# Reshaping a minibinder for S-adenosyl-L-methionine hydrolase

The target is a viral S-adenosyl-L-methionine hydrolase.

Target sequence: MIYTNEPANIFYMYVSAARADRPDVVNLARHNQLKRDIMNGLGMYGEIVQTGITGYFREAGQDVATEERTIKVACRTREECICLTQLVCRAYQQDCALVIKSQTHSAALMSCPEGLAYKAERLNGSLQQVDAPTGECYSVDANGTIWEVV

Starting binder sequence: DDDLSVEEIKLLLKIAKKLLEKAKKNKGVDKDEIIKFIKRVLKLAKKNGAPENVIPYLAVVIERLEEGDKDDDDIDVILEKIIRILEYILKNQ

Computed backbone of the complex, before any changes:
């Protein structure tokens, strides 16, 4: 018997409120406020399913990855994904959010470019548990499990 | 003024619950009917000072429903959220 605790047709979003040009105490306050915004959103931003995640992102031309406090949010519809992306892009000045389909683990980056309600860019590969990161973007959850789109 | 708003909220809530029941029973809810209904909810939300995130959420829902070949299995989730919104607005009158 295969045990699963996730409903079909869930989008998992990985979002952050962190900015690299801010002190850690400011980024912690932003993280806590983003959690409150989602919790108080009447489900329109989805529901938080995990915290204690560290996201790692290496910018083009950088040798060192940036660490960010990351929130995993379950969204039942694309509209929730879009609204959460708008929140983090517009209120928390994030470039994008990672969106994962639960059934296929397929991955996309969702953003809010000027003049568009949203934009989604499909990534090659799918979100997988890995023993060691190989690329520029990955996350480590509270249990120490490493996740990467490969 | 505001008394008429309470009556309108109650009416829209009844309509949302009927539409949800039709969607759950797989009775073929008319997409155009859903869009018209959500537009009425949007007007009411603007008029009654709904929480800040309600207006953009409803706008996104309307835009997506108007745009596309959308799988109908999301309609019940959308209607559940709309009921939650209407109940919140009603409680805060």
């Amino acid at each position: 018997m295969i045990y699963t605790n996730e409903p079909a047709n869930i989008f998992y979003m990985y979002v952050s409120a962190a900015r690299a040009d801010r002190p850690d105490v400011v980024n912690l306050a932003r993280h806590n406020q983003l959690k409150r915004d989602i919790m108080n959103g009447l489900g329109m931003y989805g529901e938080i399913v995990q915290t204690g995640i560290t996201g790692y992102f290496r910018e083009a031309g950088q040798d060192v990855a940036t660490e960010e406090r990351t929130i995993k949010v379950a969204c039942r519809t694309r509209e929730e994904c879009i609204c959460l992306t708008q929140l983090v892009c517009r209120a928390y000045q994030q470039d994008c959010a990672l969106v994962i389909k639960s059934q296929t683990h397929s991955a996309a980056l969702m953003s809010c470019p000027e003049g568009l309600a949203y934009k989604a860019e499909r990534l090659n590969g799918s979100l997988q548990q890995v023993d060691a990161p190989t690329g520029e973007c990955y996350s480590v959850d509270a249990n120490g499990t490493i996740w990467e789109v490969v | 003024d505001d008394d008429l708003s309470v009556e309108e909220i109650k009416l829209l809530l009844k309509i949302a619950k009927k539409l949800l029941e039709k969607a759950k029973k797989n009775k073929g809810v008319d997409k155009d009917e859903i869009i018209k209904f959500i537009k009425r909810v949007l007007k009411l939300a603007k008029k009654n000072g709904a929480p800040e995130n309600v207006i953009p959420y409803l706008a996104v829902v309307i835009e997506r429903l108007e745009e596309g070949d959308k799988d109908d299995d999301d309609i019940d989730v959308i209607l559940e959220k709309i009921i939650r919104i209407l109940e919140y607005i009603l409680k805060n009158q």

All structures and effects on binding here are a prediction model's informed guesses, not measurements.

## 1. N53S

Problem: Binder N53, in helix 3, hydrogen-bonds to the backbone of target G41 and rests against M44 and Y45. Is N53S expected to keep, gain or lose binding?

Solution: It likely gains a great deal, and this mutant becomes the parent. Serine keeps the hydrogen bond and lies against target G41 and Y45. Binder P51 now meets target L42, while binder K81 reaches target M44 but loses its hydrogen bond to G43. The shorter side chain may let this target loop settle closer.

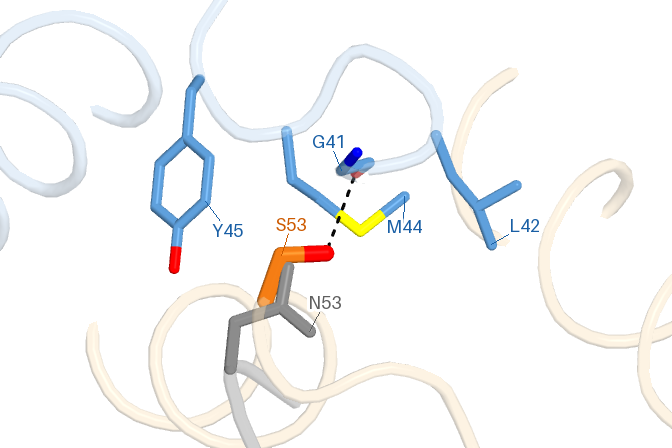
N53S beside target G41, L42, M44 and Y45, with the old side chain gray, the new one orange and target residues blue. In every panel, a dashed line is a polar contact in that particular model; the text follows the consensus of the predictions, so the two can differ.

## 2. Y57V and Y88E

Problem: Binder Y57 covers target M44 and C83, and binder Y88, in helix 4, touches target L42. Judge Y57V with Y88E: does predicted binding drop?

Solution: Yes, steeply, and no reliable pose emerges. Stripping aromatic cover from hydrophobic residues is a plausible cause, but neither substitution can be singled out.

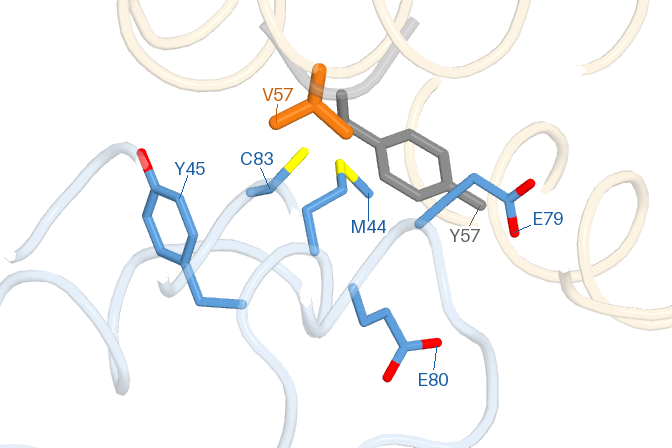
Y57V laid onto the parent's pose, near target M44, Y45 and C83.

## 3. Y57T and D76P

Problem: Binder Y57 lies on target M44 and C83, whereas binder D76, in helix 4, has no stable partner. After Y57T and D76P, does modelled binding go down?

Solution: Yes, far down, and the binder cannot be placed with confidence. Threonine may be too small to replace the ring, or proline may disturb its helix.

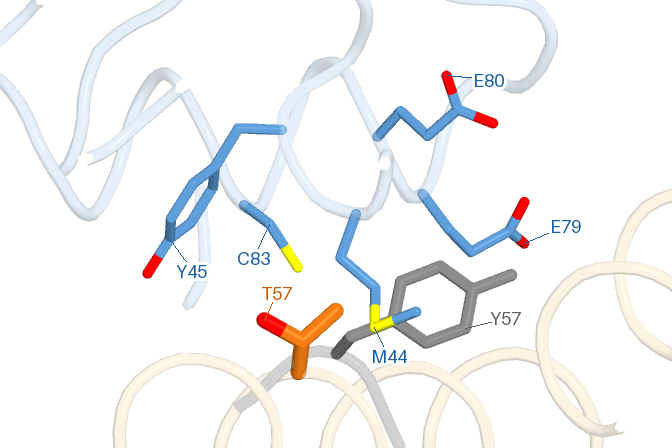
Y57T superimposed on the parent's pose, near target M44, Y45 and C83.

## 4. L4S

Problem: Binder L4, in helix 1, makes no lasting target contact. Would L4S strengthen predicted binding?

Solution: No, it would stay about the same, so the parent stands. Serine also sits away from the target, although binder K81 regains its hydrogen bond to target G43.

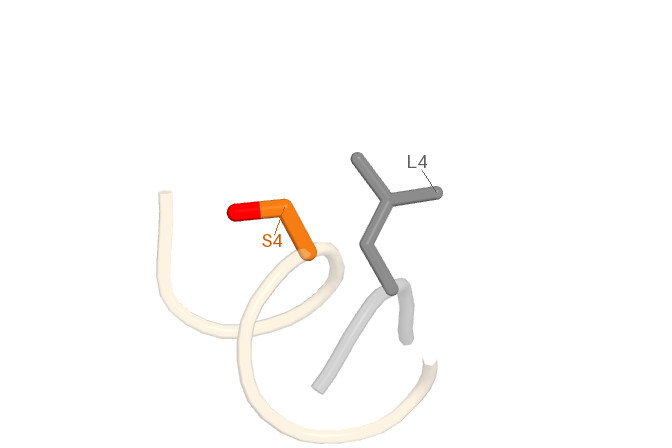
L4S, with no target residue close enough to draw.

## 5. P56F and E80S

Problem: Binder P56, in helix 3, grazes target C83, and binder E80, in helix 4, forms a salt bridge with target R76. Should P56F with E80S keep, gain or lose binding?

Solution: It likely loses binding. Phenylalanine reaches target C83, Q86 and L116, and helix 3 adds other contacts, but the bridge disappears and binder D74 leaves target T77. Either substitution could be responsible.

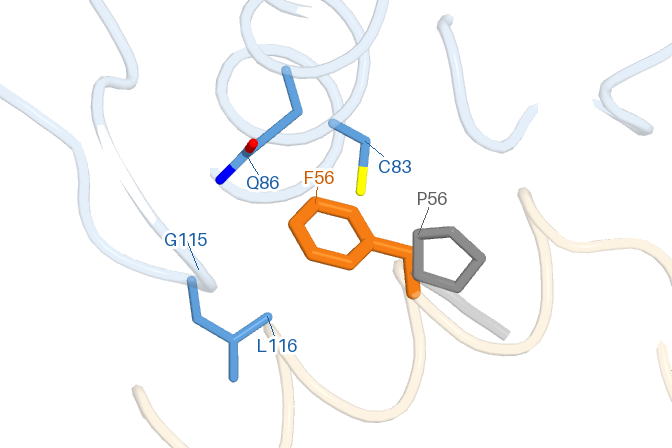
P56F with target C83, Q86 and L116.

## 6. R84Q

Problem: Binder R84, in helix 4, touches target L42, hydrogen-bonds to its backbone and pairs with target E47. Does R84Q make computed binding drop?

Solution: Yes, it drops. Glutamine only brushes L42, and binder K81 stops leaning on target E80. In this parent, apparently, nothing makes up for the lost contacts.

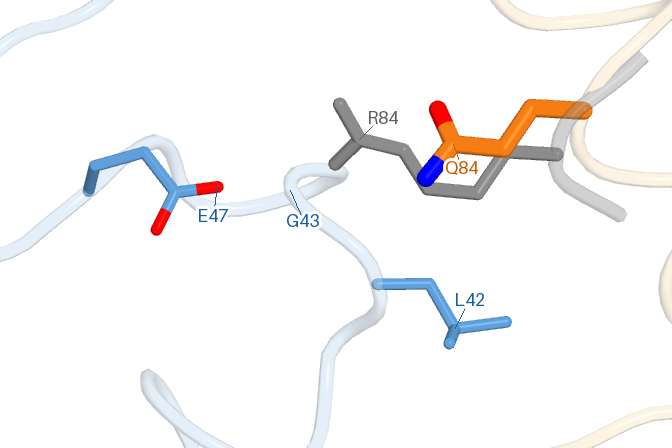
R84Q with target L42, G43 and E47.

## 7. S53F and E80Y

Problem: Binder S53 sits against target G41 and Y45, and binder E80 pairs with target R76. After S53F and E80Y, does predicted binding go down?

Solution: Yes, by a lot. Phenylalanine spreads over target N40, G41, L42, M44 and Y45 but cannot make serine's hydrogen bond, and binder P51 leaves L42. Tyrosine finds no stable partner. Crowding at the loop may contribute, though the two effects cannot be separated.

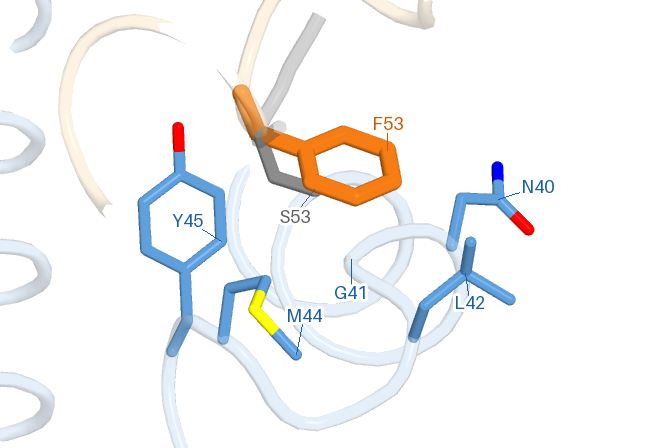
S53F with target N40, G41, L42, M44 and Y45.

## 8. P51I and S53H

Problem: Binder P51, in a loop, touches target L42, and binder S53 hydrogen-bonds to target G41. Would P51I with S53H strengthen modelled binding?

Solution: No, it would weaken greatly. With no trustworthy pose, contacts cannot explain this. Histidine may be too bulky, or the binder loop may need proline's rigidity.

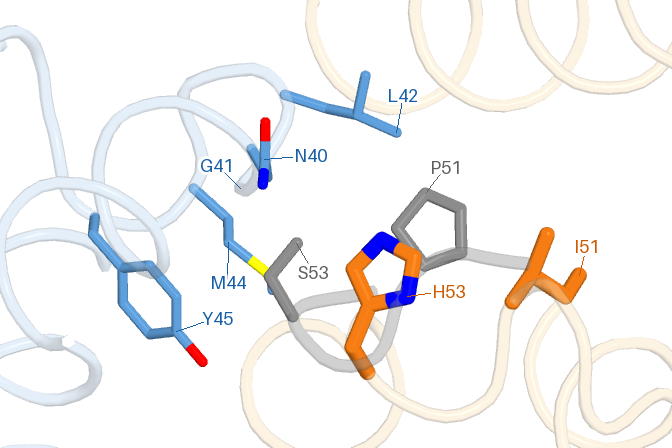
S53H and P51I with target G41, L42, M44 and Y45.

## 9. N26M and P56L

Problem: Binder N26, in a loop, has no regular target contact, and binder P56 skims target C83. Is N26M with P56L expected to keep, gain or lose binding?

Solution: It likely gains, and becomes the parent. Leucine settles on C83, and methionine brushes target Y3 and T4. The pose shifts, bringing binder S53, Y57 and E63 against target M44, E79 and L116, respectively. Leucine plausibly suits both the helix and the nonpolar cysteine, though the credit cannot be divided.

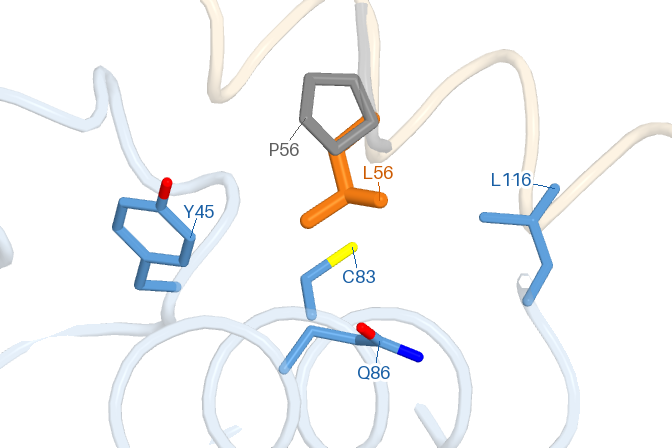
P56L with target Y45, C83, Q86 and L116.

## 10. V77I and E80D

Problem: In helix 4, binder V77 rests on target R76 and T77, and binder E80 pairs with that arginine. Judge V77I with E80D: does predicted binding drop?

Solution: No, it holds steady, and the parent stays. Isoleucine keeps valine's contacts, while the shorter aspartate loses the salt bridge. That bridge seems dispensable, unless isoleucine compensates.

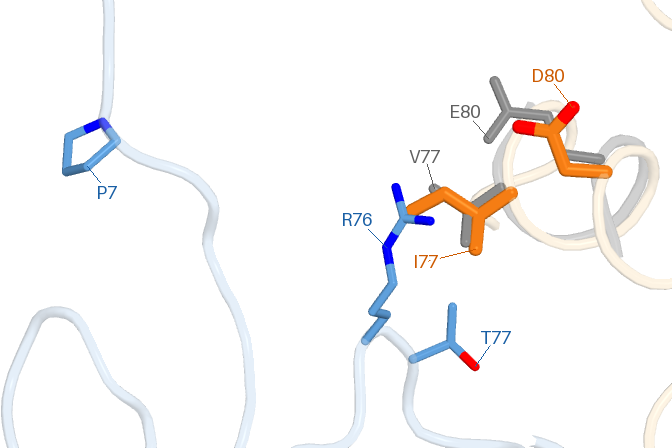
V77I and E80D with target P7, R76 and T77.

## 11. V29F and V77Y

Problem: Binder V29, in a loop, has no persistent target contact, and binder V77 meets target R76 and T77. After V29F and V77Y, does computed binding go down?

Solution: No, it stays level, and neither is kept. Phenylalanine finds no partner. Tyrosine adds a hydrogen bond to target E80, perhaps offset as binder D74 and K81 lose packing against target T77 and E80.

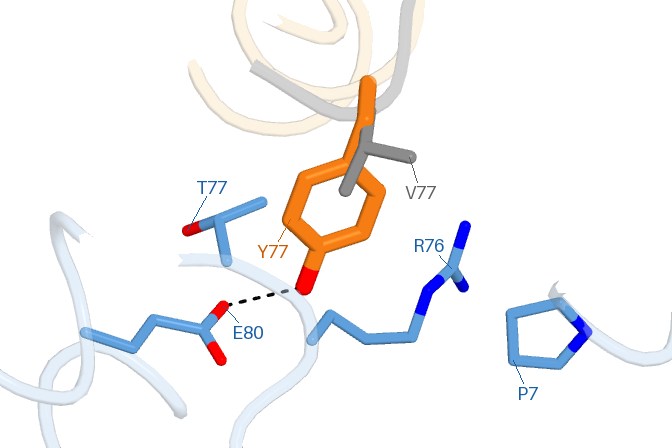
V77Y with target R76, T77 and E80.

## 12. M26G and D73H

Problem: Binder M26 grazes target Y3 and T4, while binder D73, in another loop, has no stable partner. Would M26G with D73H strengthen predicted binding?

Solution: Yes, and this mutant becomes the parent. Glycine just reaches Y3, histidine lightly touches target Y3, N5 and E79, and binder D74 leaves target T77. Such faint contacts explain little. Removing a negative charge near E79 could help, as could glycine's flexibility.

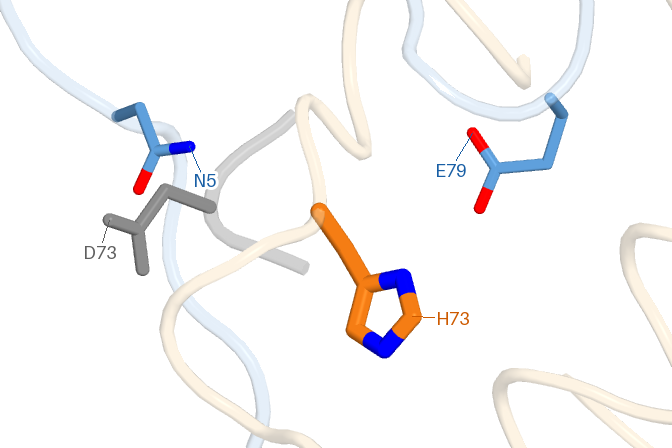
D73H with target N5 and E79.

## 13. E21S

Problem: Binder E21, in helix 1, makes no sustained target contact. Should E21S keep, gain or lose binding?

Solution: It likely keeps it, leaving the parent unchanged. Serine does not engage the target either, which is presumably why.

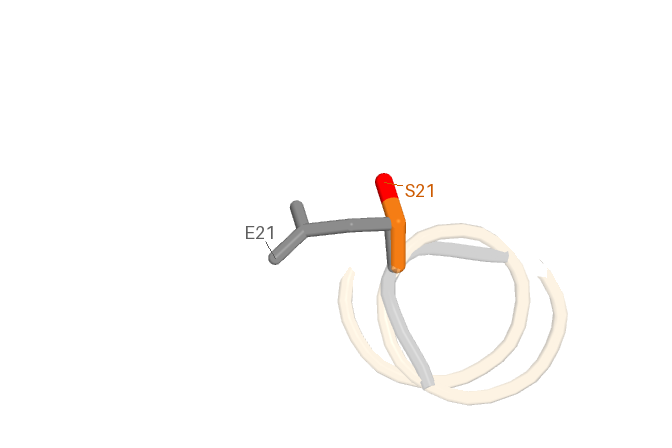
E21S, with no target residue near enough to show.

## 14. D76E

Problem: In the current parent, binder D76 rests against target T4. Does D76E make modelled binding drop?

Solution: No, it holds steady, and aspartate stays. Glutamate carries the same charge and touches the same threonine, so its extra length seems to add nothing.

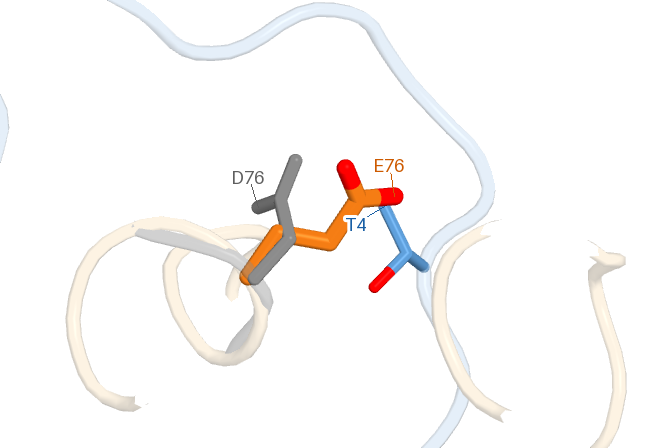
D76E with target T4.

## 15. V54A and R84T

Problem: Binder V54, in helix 3, brushes target L42 and M44, and binder R84 bonds to target E47 and the L42 backbone. After V54A and R84T, does predicted binding go down?

Solution: No, it stays level, and the parent remains. Alanine grazes M44, while threonine skims L42 and M44 without arginine's bonds. The contacts do not explain why this is tolerated when R84Q is not, though the newer parent or V54A may matter.

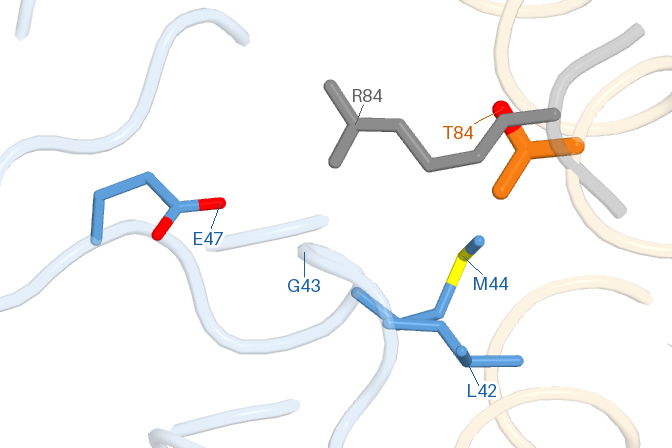
R84T with target L42, M44 and E47.

## 16. A59Q

Problem: Binder A59, in helix 3, lightly touches target L116. Would A59Q strengthen computed binding?

Solution: No, it would stay about the same, so alanine remains. Glutamine still only grazes L116, suggesting a peripheral position. A new hydrogen bond from the backbone of binder D72 to target N5 brings no evident benefit.

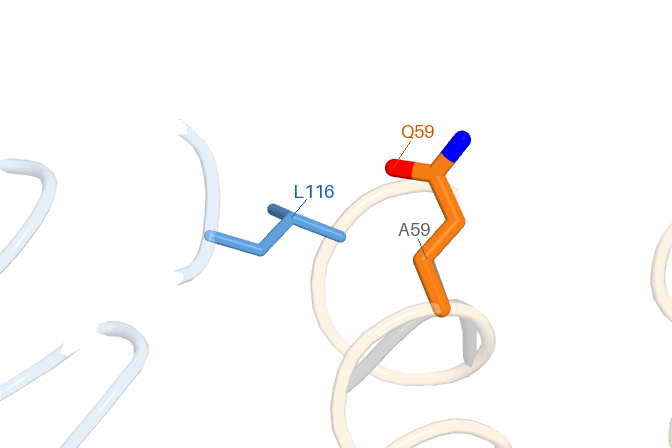
A59Q with target L116.

## 17. V54A and D76E

Problem: Binder V54 skims target L42 and M44, and binder D76 meets target T4. Is V54A with D76E expected to keep, gain or lose binding?

Solution: It likely keeps it, and the parent stands. Alanine brushes only M44, while glutamate hydrogen-bonds to T4, which binder I75 also reaches. These additions may be too exposed to matter.

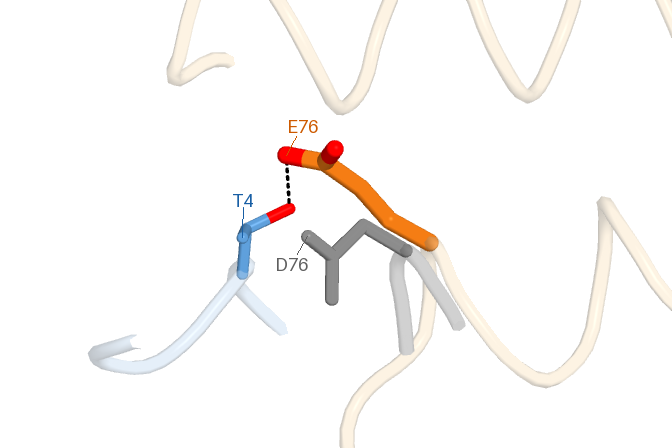
D76E beside target T4.

## 18. E80P

Problem: Binder E80 forms its salt bridge with target R76. Judge E80P: does predicted binding drop?

Solution: Yes, it drops. Proline has no lasting target contact. Since the mutant carrying E80D loses the same bridge without harm, distortion of helix 4 is the likelier cause.

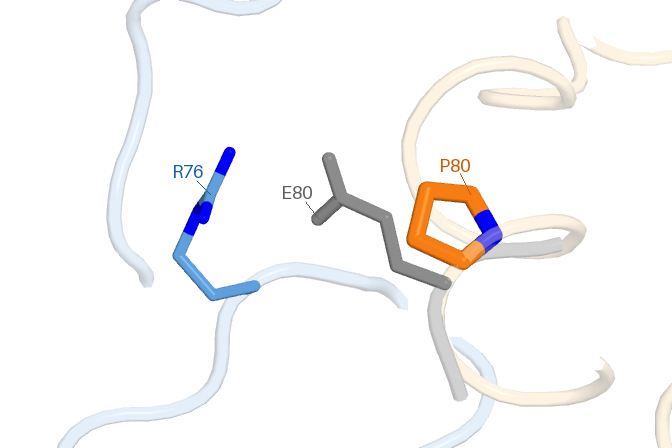
E80P with target R76.

## What this target wants

The best design comes from mutant 12. It carries N26G, N53S, P56L and D73H relative to the start and is predicted to bind far better.

Final sequence: DDDLSVEEIKLLLKIAKKLLEKAKKGKGVDKDEIIKFIKRVLKLAKKNGAPESVILYLAVVIERLEEGDKDDHDIDVILEKIIRILEYILKNQ

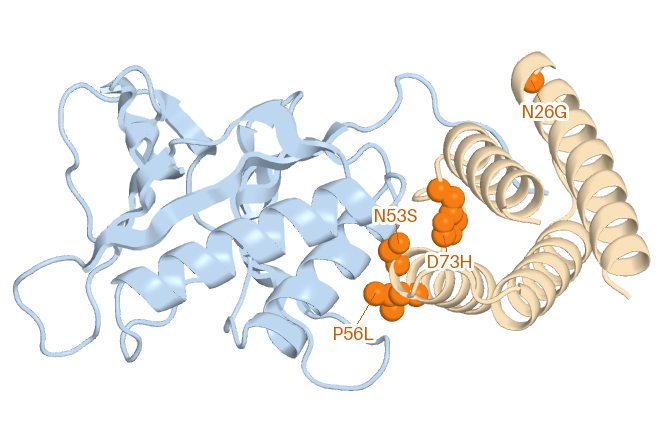
The final complex, with the target pale blue, the binder pale orange and side chains that differ from the start as orange spheres.

The predictions favor an interface carried by binder helices 3 and 4. The clearest preference is a small hydrogen-bonding residue at binder position 53, facing the backbone of target G41. Hydrophobic side chains appear to suit the surface nearby: binder L56, Y57 and V60 gather around target C83, binder Y57 and I85 cover target M44, and binder P51 and Y88 cover target L42.

Charged residues border this patch. Binder R64, K81 and R84 pair with target E79, E80 and E47, and binder D72 and E80 with target R78 and R76. Of these binder positions, only 80 and 84 are varied, and each can lose its bridge in some settings.

The predictions discourage proline at binder position 80 and glutamine at 84. Mutants with bulky residues at 53 or small ones at 57 fare much worse, although each also carries a second substitution. Extra contacts alone are no guarantee of better predicted binding.